# Mutating a minibinder against a type I restriction endonuclease

The target, from a bacterial type I restriction endonuclease: MPLLNERDVETRIEEQLKNLEWIDNPSLPNRNVYKQNPKTEKQRKALGSKRPDYTLYRDNSDDPLIVIEAKRPNTNLSQALEQGNNYAKAINAPIVIATDGIFAKTFHTKIAETTFS

The 81-residue starting binder: QEEEEESFSEIFILIYYKYRAMLKKAENEEELEEAAEEALEEAEENGESSEEVIALLIELFKNYVTFSALLKVLRRLRRLR

The two are predicted to dock like this:
Amino acid sequence: MPLLNERDVETRIEEQLKNLEWIDNPSLPNRNVYKQNPKTEKQRKALGSKRPDYTLYRDNSDDPLIVIEAKRPNTNLSQALEQGNNYAKAINAPIVIATDGIFAKTFHTKIAETTFS
Amino acid sequence: QEEEEESFSEIFILIYYKYRAMLKKAENEEELEEAAEEALEEAEENGESSEEVIALLIELFKNYVTFSALLKVLRRLRRLR
């Protein structure tokens, strides 16, 4: 039996998002966190059958800012980052985060890595 | 669209290397947050575009970091035009 499952990681992620005033309440007009399905029909179609764990938006915007992929502890975050990068590129989100709720790796989808290497 | 990679300004690159060295030496989460906030503030004072500010933050945090530290710094980007 694993000590933590992906649901426990998702709870940890969502608590941290809420503590930093990210809004996933569907009753609020300024909601900017979406789980599994991104905000717009165009974005959902661009992803096809793919479902990013979280899509975060700039304030009062349909423009995605961050895709988050959640993984269980002791999982290779580099693979999750690559998966999240593919999702983020499909919907034009500039930032990818892969996390187990404690540690994270991040990547910028629009800037080539060679610019800074 | 088949856009080429955009180059960064000379000032932006100098800011990047200044803070990259500091972040590599950071011993705790608080030092990482402070260095990233200073880099972001300096980039904004130099009139860098929102794309360049985002790129700076991500390159500074490219290595392993805590999720909480990353979210705290990225929260500023919600309002960045």

The site was largely hydrophobic. Binder helix 4 lay across target strand residues Ile66, Ile68, Ile95 and Ile97 and the helix carrying Leu17 and Leu20, while binder helices 1 and 3 reached the stretch from Thr106 to Phe116.

All structures and binding changes here were computed, not measured. Each mutant was built on, and compared with, the best design so far, called the reference.

## 1. p.Lys62Met

Lys62, in a binder loop, only grazed target Thr106 and Glu113. With p.Lys62Met introduced, predicted affinity fell. Methionine still brushed Thr106 but not Glu113. Removing a positive charge near that glutamate may have cost some attraction.

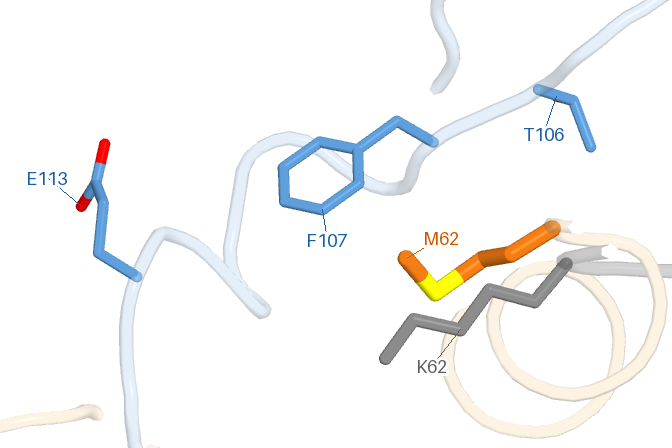
p.Lys62Met near target Thr106, Phe107 and Glu113, with the old side chain gray, the new one orange and target residues blue. Dashes in these pictures mark polar contacts in a single prediction; the discussion ignores those that don't recur across predictions.

## 2. p.Tyr64Trp/p.Phe67Tyr

Binder loop residue Tyr64 had no lasting target contact. Phe67, in helix 4, sat among target Ile13, Gln16, Ile68, Ile97, Thr99, Gly101 and Ala104, its backbone hydrogen-bonded to Ile102. Predicted binding worsened sharply with the pair. No reliable pose emerged. An added hydroxyl might suit this mostly nonpolar pocket poorly, though either mutation could have contributed.

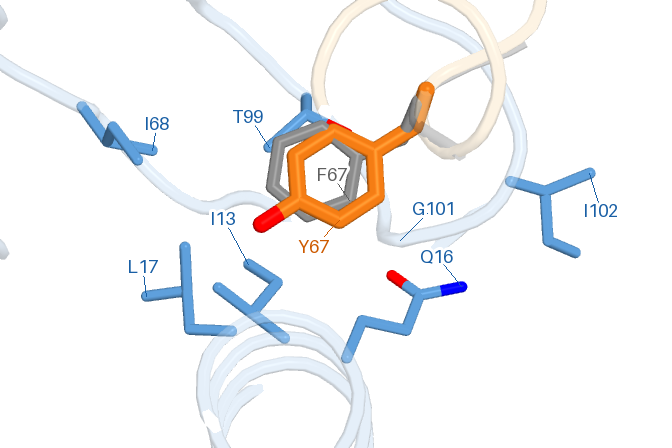
p.Phe67Tyr among target residues including Ile13, Gln16 and Ile68.

## 3. p.Glu59Pro/p.Leu71His

Glu59, in binder helix 3, rested on target Phe116, and Leu71, in helix 4, on target Gln16, Leu17 and Leu20. The computed verdict on this pair was much weaker binding. The binder could not be placed with confidence. Proline disrupts helices and histidine is a polar partner for leucines, so both were plausible causes.

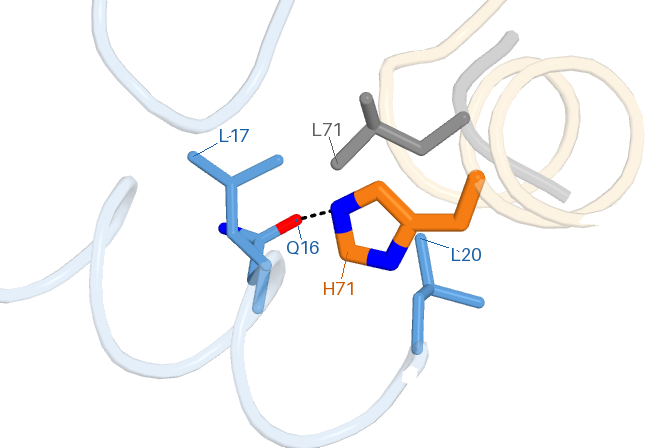
p.Leu71His beside target Gln16, Leu17 and Leu20.

## 4. p.Glu51Gln/p.Lys72Tyr

Glu51, in binder helix 3, lay against target Lys110, and Lys72, in helix 4, against target Leu20. The predicted binding outlook was neutral. Both replacements made only glancing contacts. Binder Ile13 and Tyr17 gained packing on target Phe116, perhaps offsetting losses elsewhere.

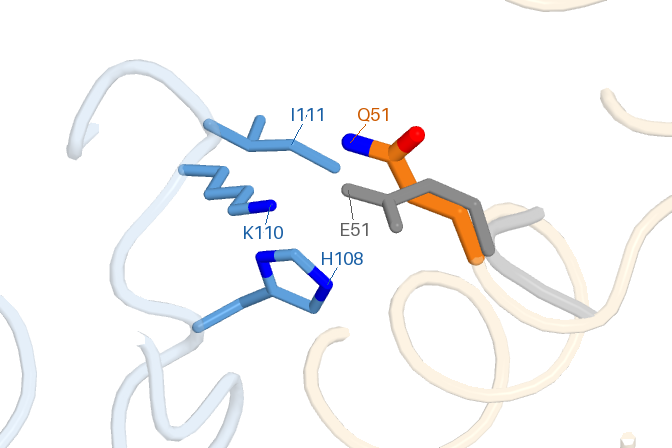
p.Glu51Gln near target His108, Lys110 and Ile111.

## 5. p.Phe12Gly

Phe12, in binder helix 1, packed against target Phe116. The modelled outcome of p.Phe12Gly was no real change in binding. Glycine made no steady contact, suggesting that this aromatic pairing contributed little.

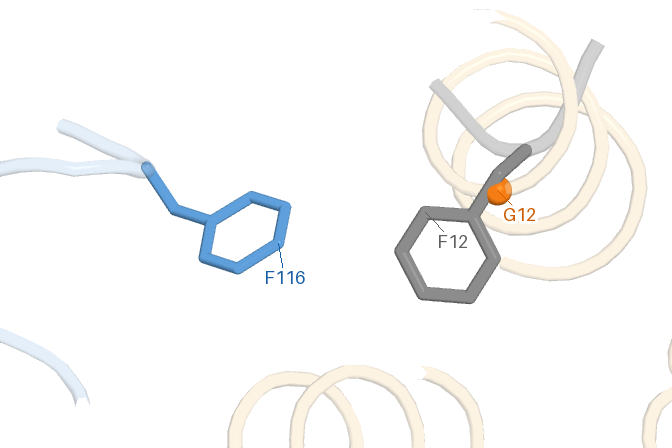
p.Phe12Gly beside target Phe116.

## 6. p.Ala55Ser

Ala55, in binder helix 3, touched target Ile111. With p.Ala55Ser introduced, predicted affinity held steady. Serine just skimmed target His108, while binder Glu51 gained a salt bridge to target Lys110. A small polar side chain seemed tolerable here.

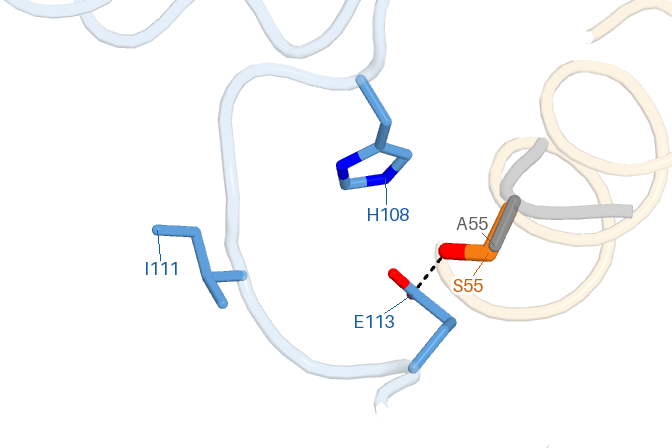
p.Ala55Ser near target His108, Ile111 and Glu113.

## 7. p.Phe67Tyr

This mutation came alone, replacing the binder ring nestled between target Ile13, Ile68 and Ile97. Computed binding worsened with p.Phe67Tyr. Again there was no trustworthy pose. Tyrosine adds only a hydroxyl, so the pocket probably lacked room or a hydrogen-bond partner for it.

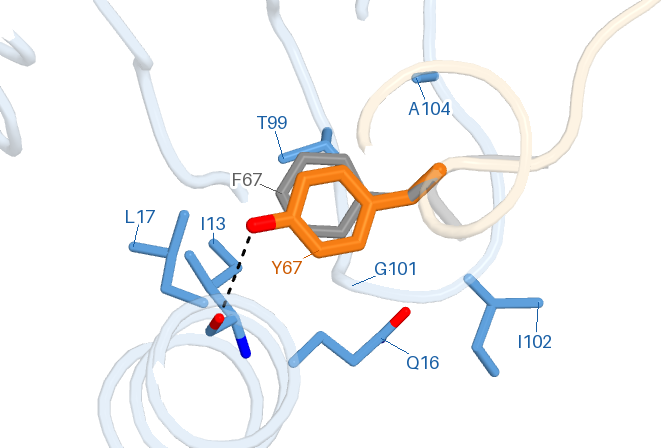
p.Phe67Tyr among target residues including Ile13, Gln16 and Thr99.

## 8. p.Leu74Asp

Leu74, in binder helix 4, pressed on target Ile66, Ile95 and Ile97. The verdict on p.Leu74Asp was a large drop in predicted binding. No convincing complex formed, probably because burying a carboxylate among isoleucines strips away its water and offers nothing in return.

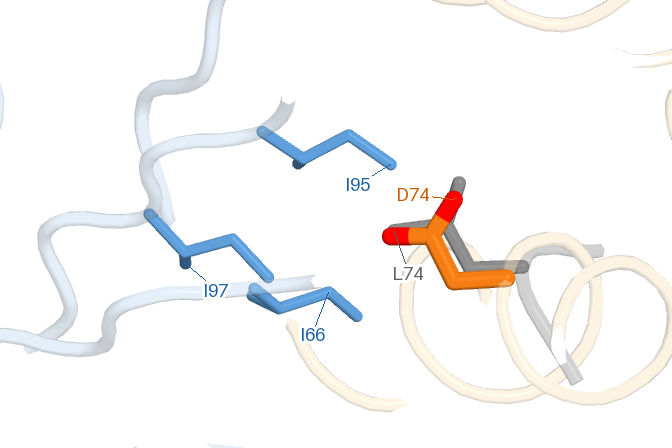
p.Leu74Asp facing target Ile66, Ile95 and Ile97.

## 9. p.Arg79His

Arg79, in the binder's tail, formed a salt bridge with target Asp59. The computed outlook for p.Arg79His was essentially unchanged binding. Histidine hydrogen-bonded to the same aspartate, apparently an adequate substitute.

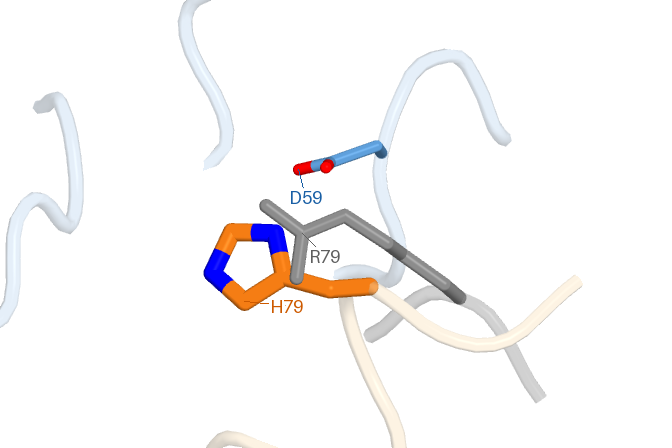
p.Arg79His beside target Asp59.

## 10. p.Val65Thr

Val65, in the binder loop before helix 4, packed on target Ala104 and shared a backbone hydrogen bond with it. The outcome of p.Val65Thr was a predicted gain in binding, making this mutant the reference. Threonine kept the bond but not the packing, and binder Glu51 gained a salt bridge to target Lys110. Threonine keeps valine's branched shape and may suit a solvent-facing position better, but the contacts gave no clear explanation.

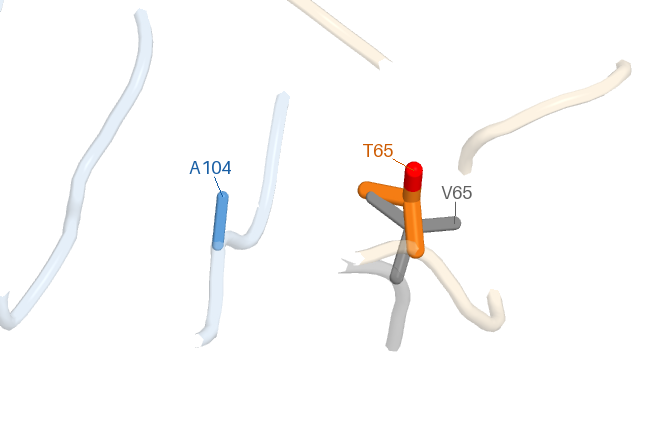
p.Val65Thr beside target Ala104.

## 11. p.Ile58Val/p.Phe67Leu

Ile58, in binder helix 3, met target Ile95, Thr106, Phe107 and His108, while binder Phe67 occupied the pocket by target Ile13. With both mutations introduced, predicted affinity rose, and both were carried forward. Valine kept the same partners. Leucine retained the backbone bond to target Ile102 and most of the packing, but no longer reached Ile68 or Ile97. Smaller hydrophobic side chains may have let the binder seat more comfortably, though neither could be credited alone.

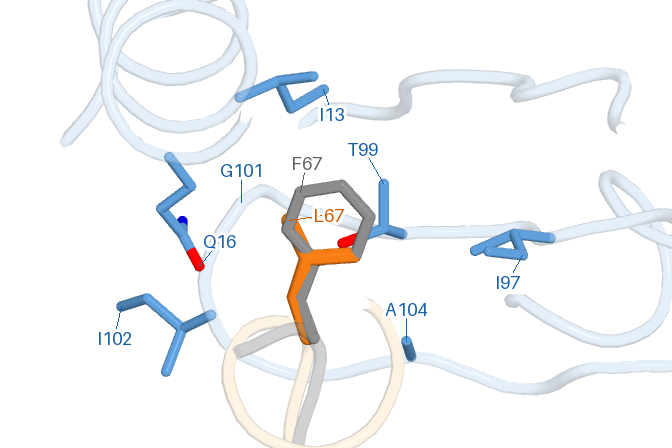
p.Phe67Leu among target residues including Ile13, Gln16 and Ala104.

## 12. p.Val58Pro

Binder Val58 covered target Ile95 and the Thr106 to His108 strand. Modelled binding deteriorated greatly with p.Val58Pro. Proline held no stable contact, and binder Ile54 lost target Pro94 and Ile95. Lacking a backbone amide hydrogen, proline probably distorted helix 3.

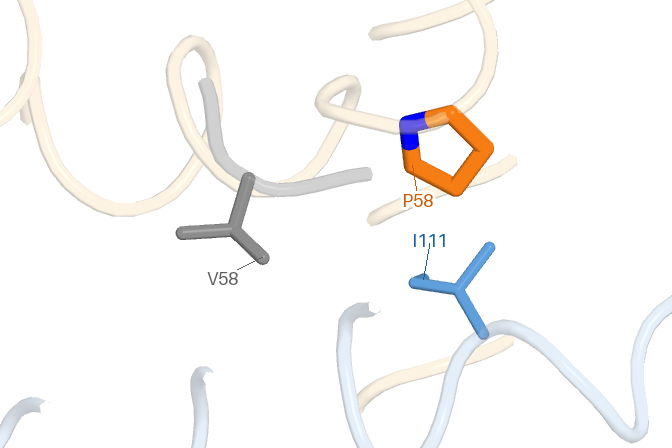
p.Val58Pro and target Ile111, with the old binder laid onto the new pose.

## 13. p.Leu74Phe

Binder Leu74 still sat on target Ile66, Ile95 and Ile97. The computed verdict on p.Leu74Phe was improved binding, and the mutant became the reference. Phenylalanine kept those isoleucines and also reached target Thr106, while binder Arg75 gained packing on target Trp22. The larger nonpolar ring likely filled the patch better, outweighing losses such as binder Arg79's salt bridge.

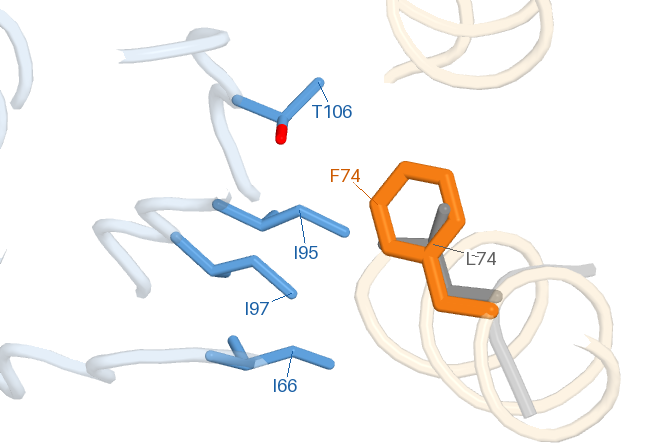
p.Leu74Phe against target Ile66, Ile95, Ile97 and Thr106.

## 14. p.Phe8Trp/p.Arg81Lys

Binder loop residue Phe8 leaned on target Phe116, and the terminal Arg81 brushed target Arg58 and Asp63. The modelled outlook was for similar binding. Tryptophan packed on target Ile111 instead, and lysine grazed Arg58. These conservative swaps apparently traded like for like.

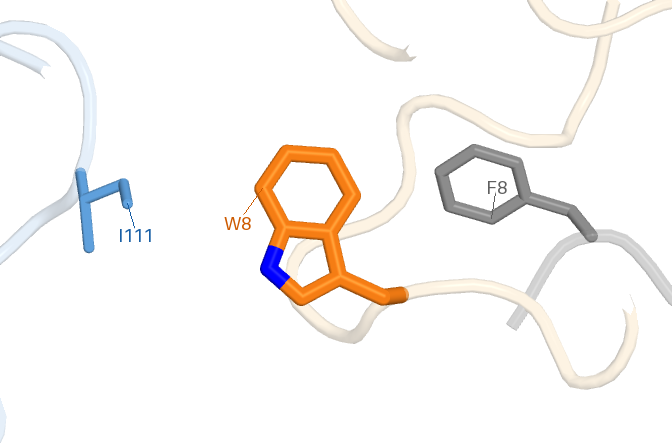
p.Phe8Trp and target Ile111, with the old binder laid onto the new pose.

## 15. p.Thr65Phe/p.Phe74Trp

Binder Thr65 made the backbone bond to target Ala104, and binder Phe74 covered the isoleucine patch and target Thr106. The outcome was a large predicted loss of binding. Both replacements kept those contacts, though binder Leu70 shifted from target Ile97 to Ala104. Either bulky ring might have strained the fit, but the contacts did not account for so large a drop.

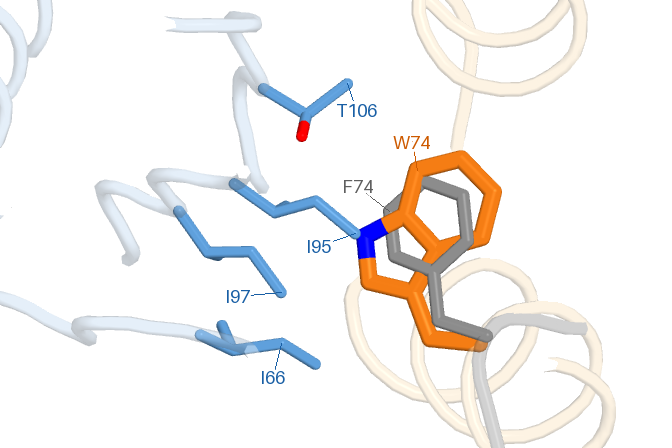
p.Phe74Trp against target Ile66, Ile95, Ile97 and Thr106.

## 16. p.Leu70Val/p.Arg81Gly

Leu70, in binder helix 4, bridged target Ile97 and Thr106, while binder Arg81 made only faint contacts. With the pair introduced, computed affinity fell. Valine kept Ile97 but lost Thr106, and glycine brushed target Arg58. Valine's shorter reach and lower helix propensity were plausible causes, although its effect was not isolated.

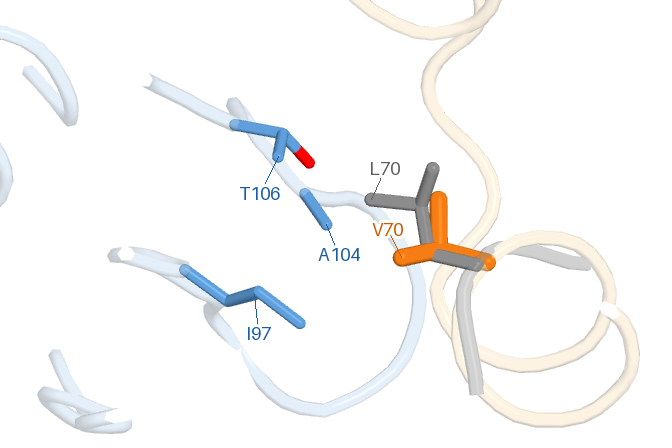
p.Leu70Val near target Ile97, Ala104 and Thr106.

## 17. p.Tyr16Phe/p.Lys72Arg

Tyr16, in binder helix 1, had no steady target contact in the reference, and binder Lys72 lay on target Leu20. Predicted binding improved with the pair, and both mutations were kept. Phenylalanine packed on target Phe116, and arginine stayed on Leu20. Binder Leu71 gained a backbone hydrogen bond with target Trp22, and binder Arg75 a salt bridge with target Glu21. Shedding the hydroxyl may have eased ring packing, but either mutation could have driven the gain.

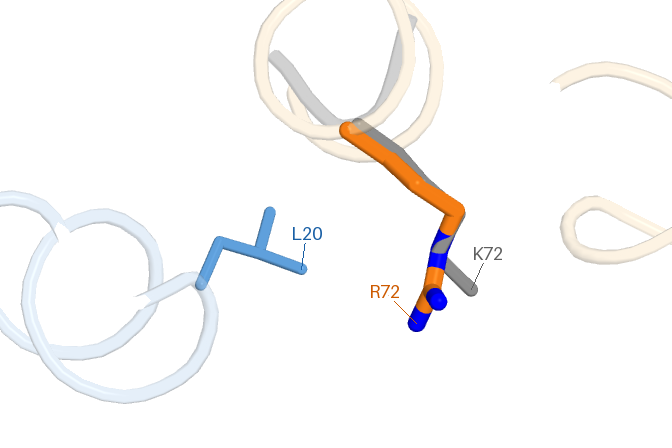
p.Lys72Arg beside target Leu20.

## The resulting design

The best design overall carried p.Tyr16Phe/p.Ile58Val/p.Val65Thr/p.Phe67Leu/p.Lys72Arg/p.Leu74Phe. It was predicted to bind far better than the starting binder, with a confidently modelled interface.

Its sequence: QEEEEESFSEIFILIFYKYRAMLKKAENEEELEEAAEEALEEAEENGESSEEVIALLVELFKNYTTLSALLRVFRRLRRLR

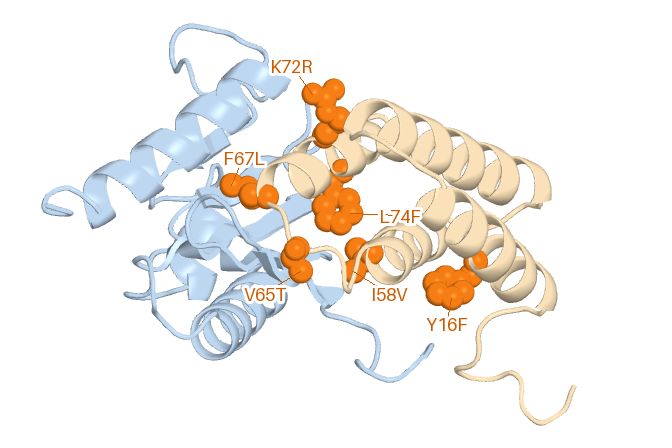
The final complex, with the target pale blue, the binder pale orange and side chains differing from the start as orange spheres.

## What this target wants

The predictions favored a well-fitted hydrophobic face on binder helix 4: leucine at 67 in the pocket by target Ile13, leucines at 70 and 71, and phenylalanine at 74 over target Ile66, Ile95 and Ile97. On binder helix 3, Ile54 and a branched hydrophobic residue at 58 extended that face across target Ile95.

Polar contacts framed this core. Threonine was preferred at binder position 65, and the backbones of 65 and 67 bonded to target Ala104 and Ile102. Binder Arg75 and Arg78 paired with target Glu21 and Asp59, although neither arginine was varied. Binder positions 12, 55 and 79 tolerated the substitutions tried.

The predictions argued against tyrosine at binder position 67, aspartate at 74, proline within helix 3 and methionine in place of Lys62. Histidine at 71, valine at 70, phenylalanine at 65 and tryptophan at 74 were also suspect, but each appeared only alongside another mutation.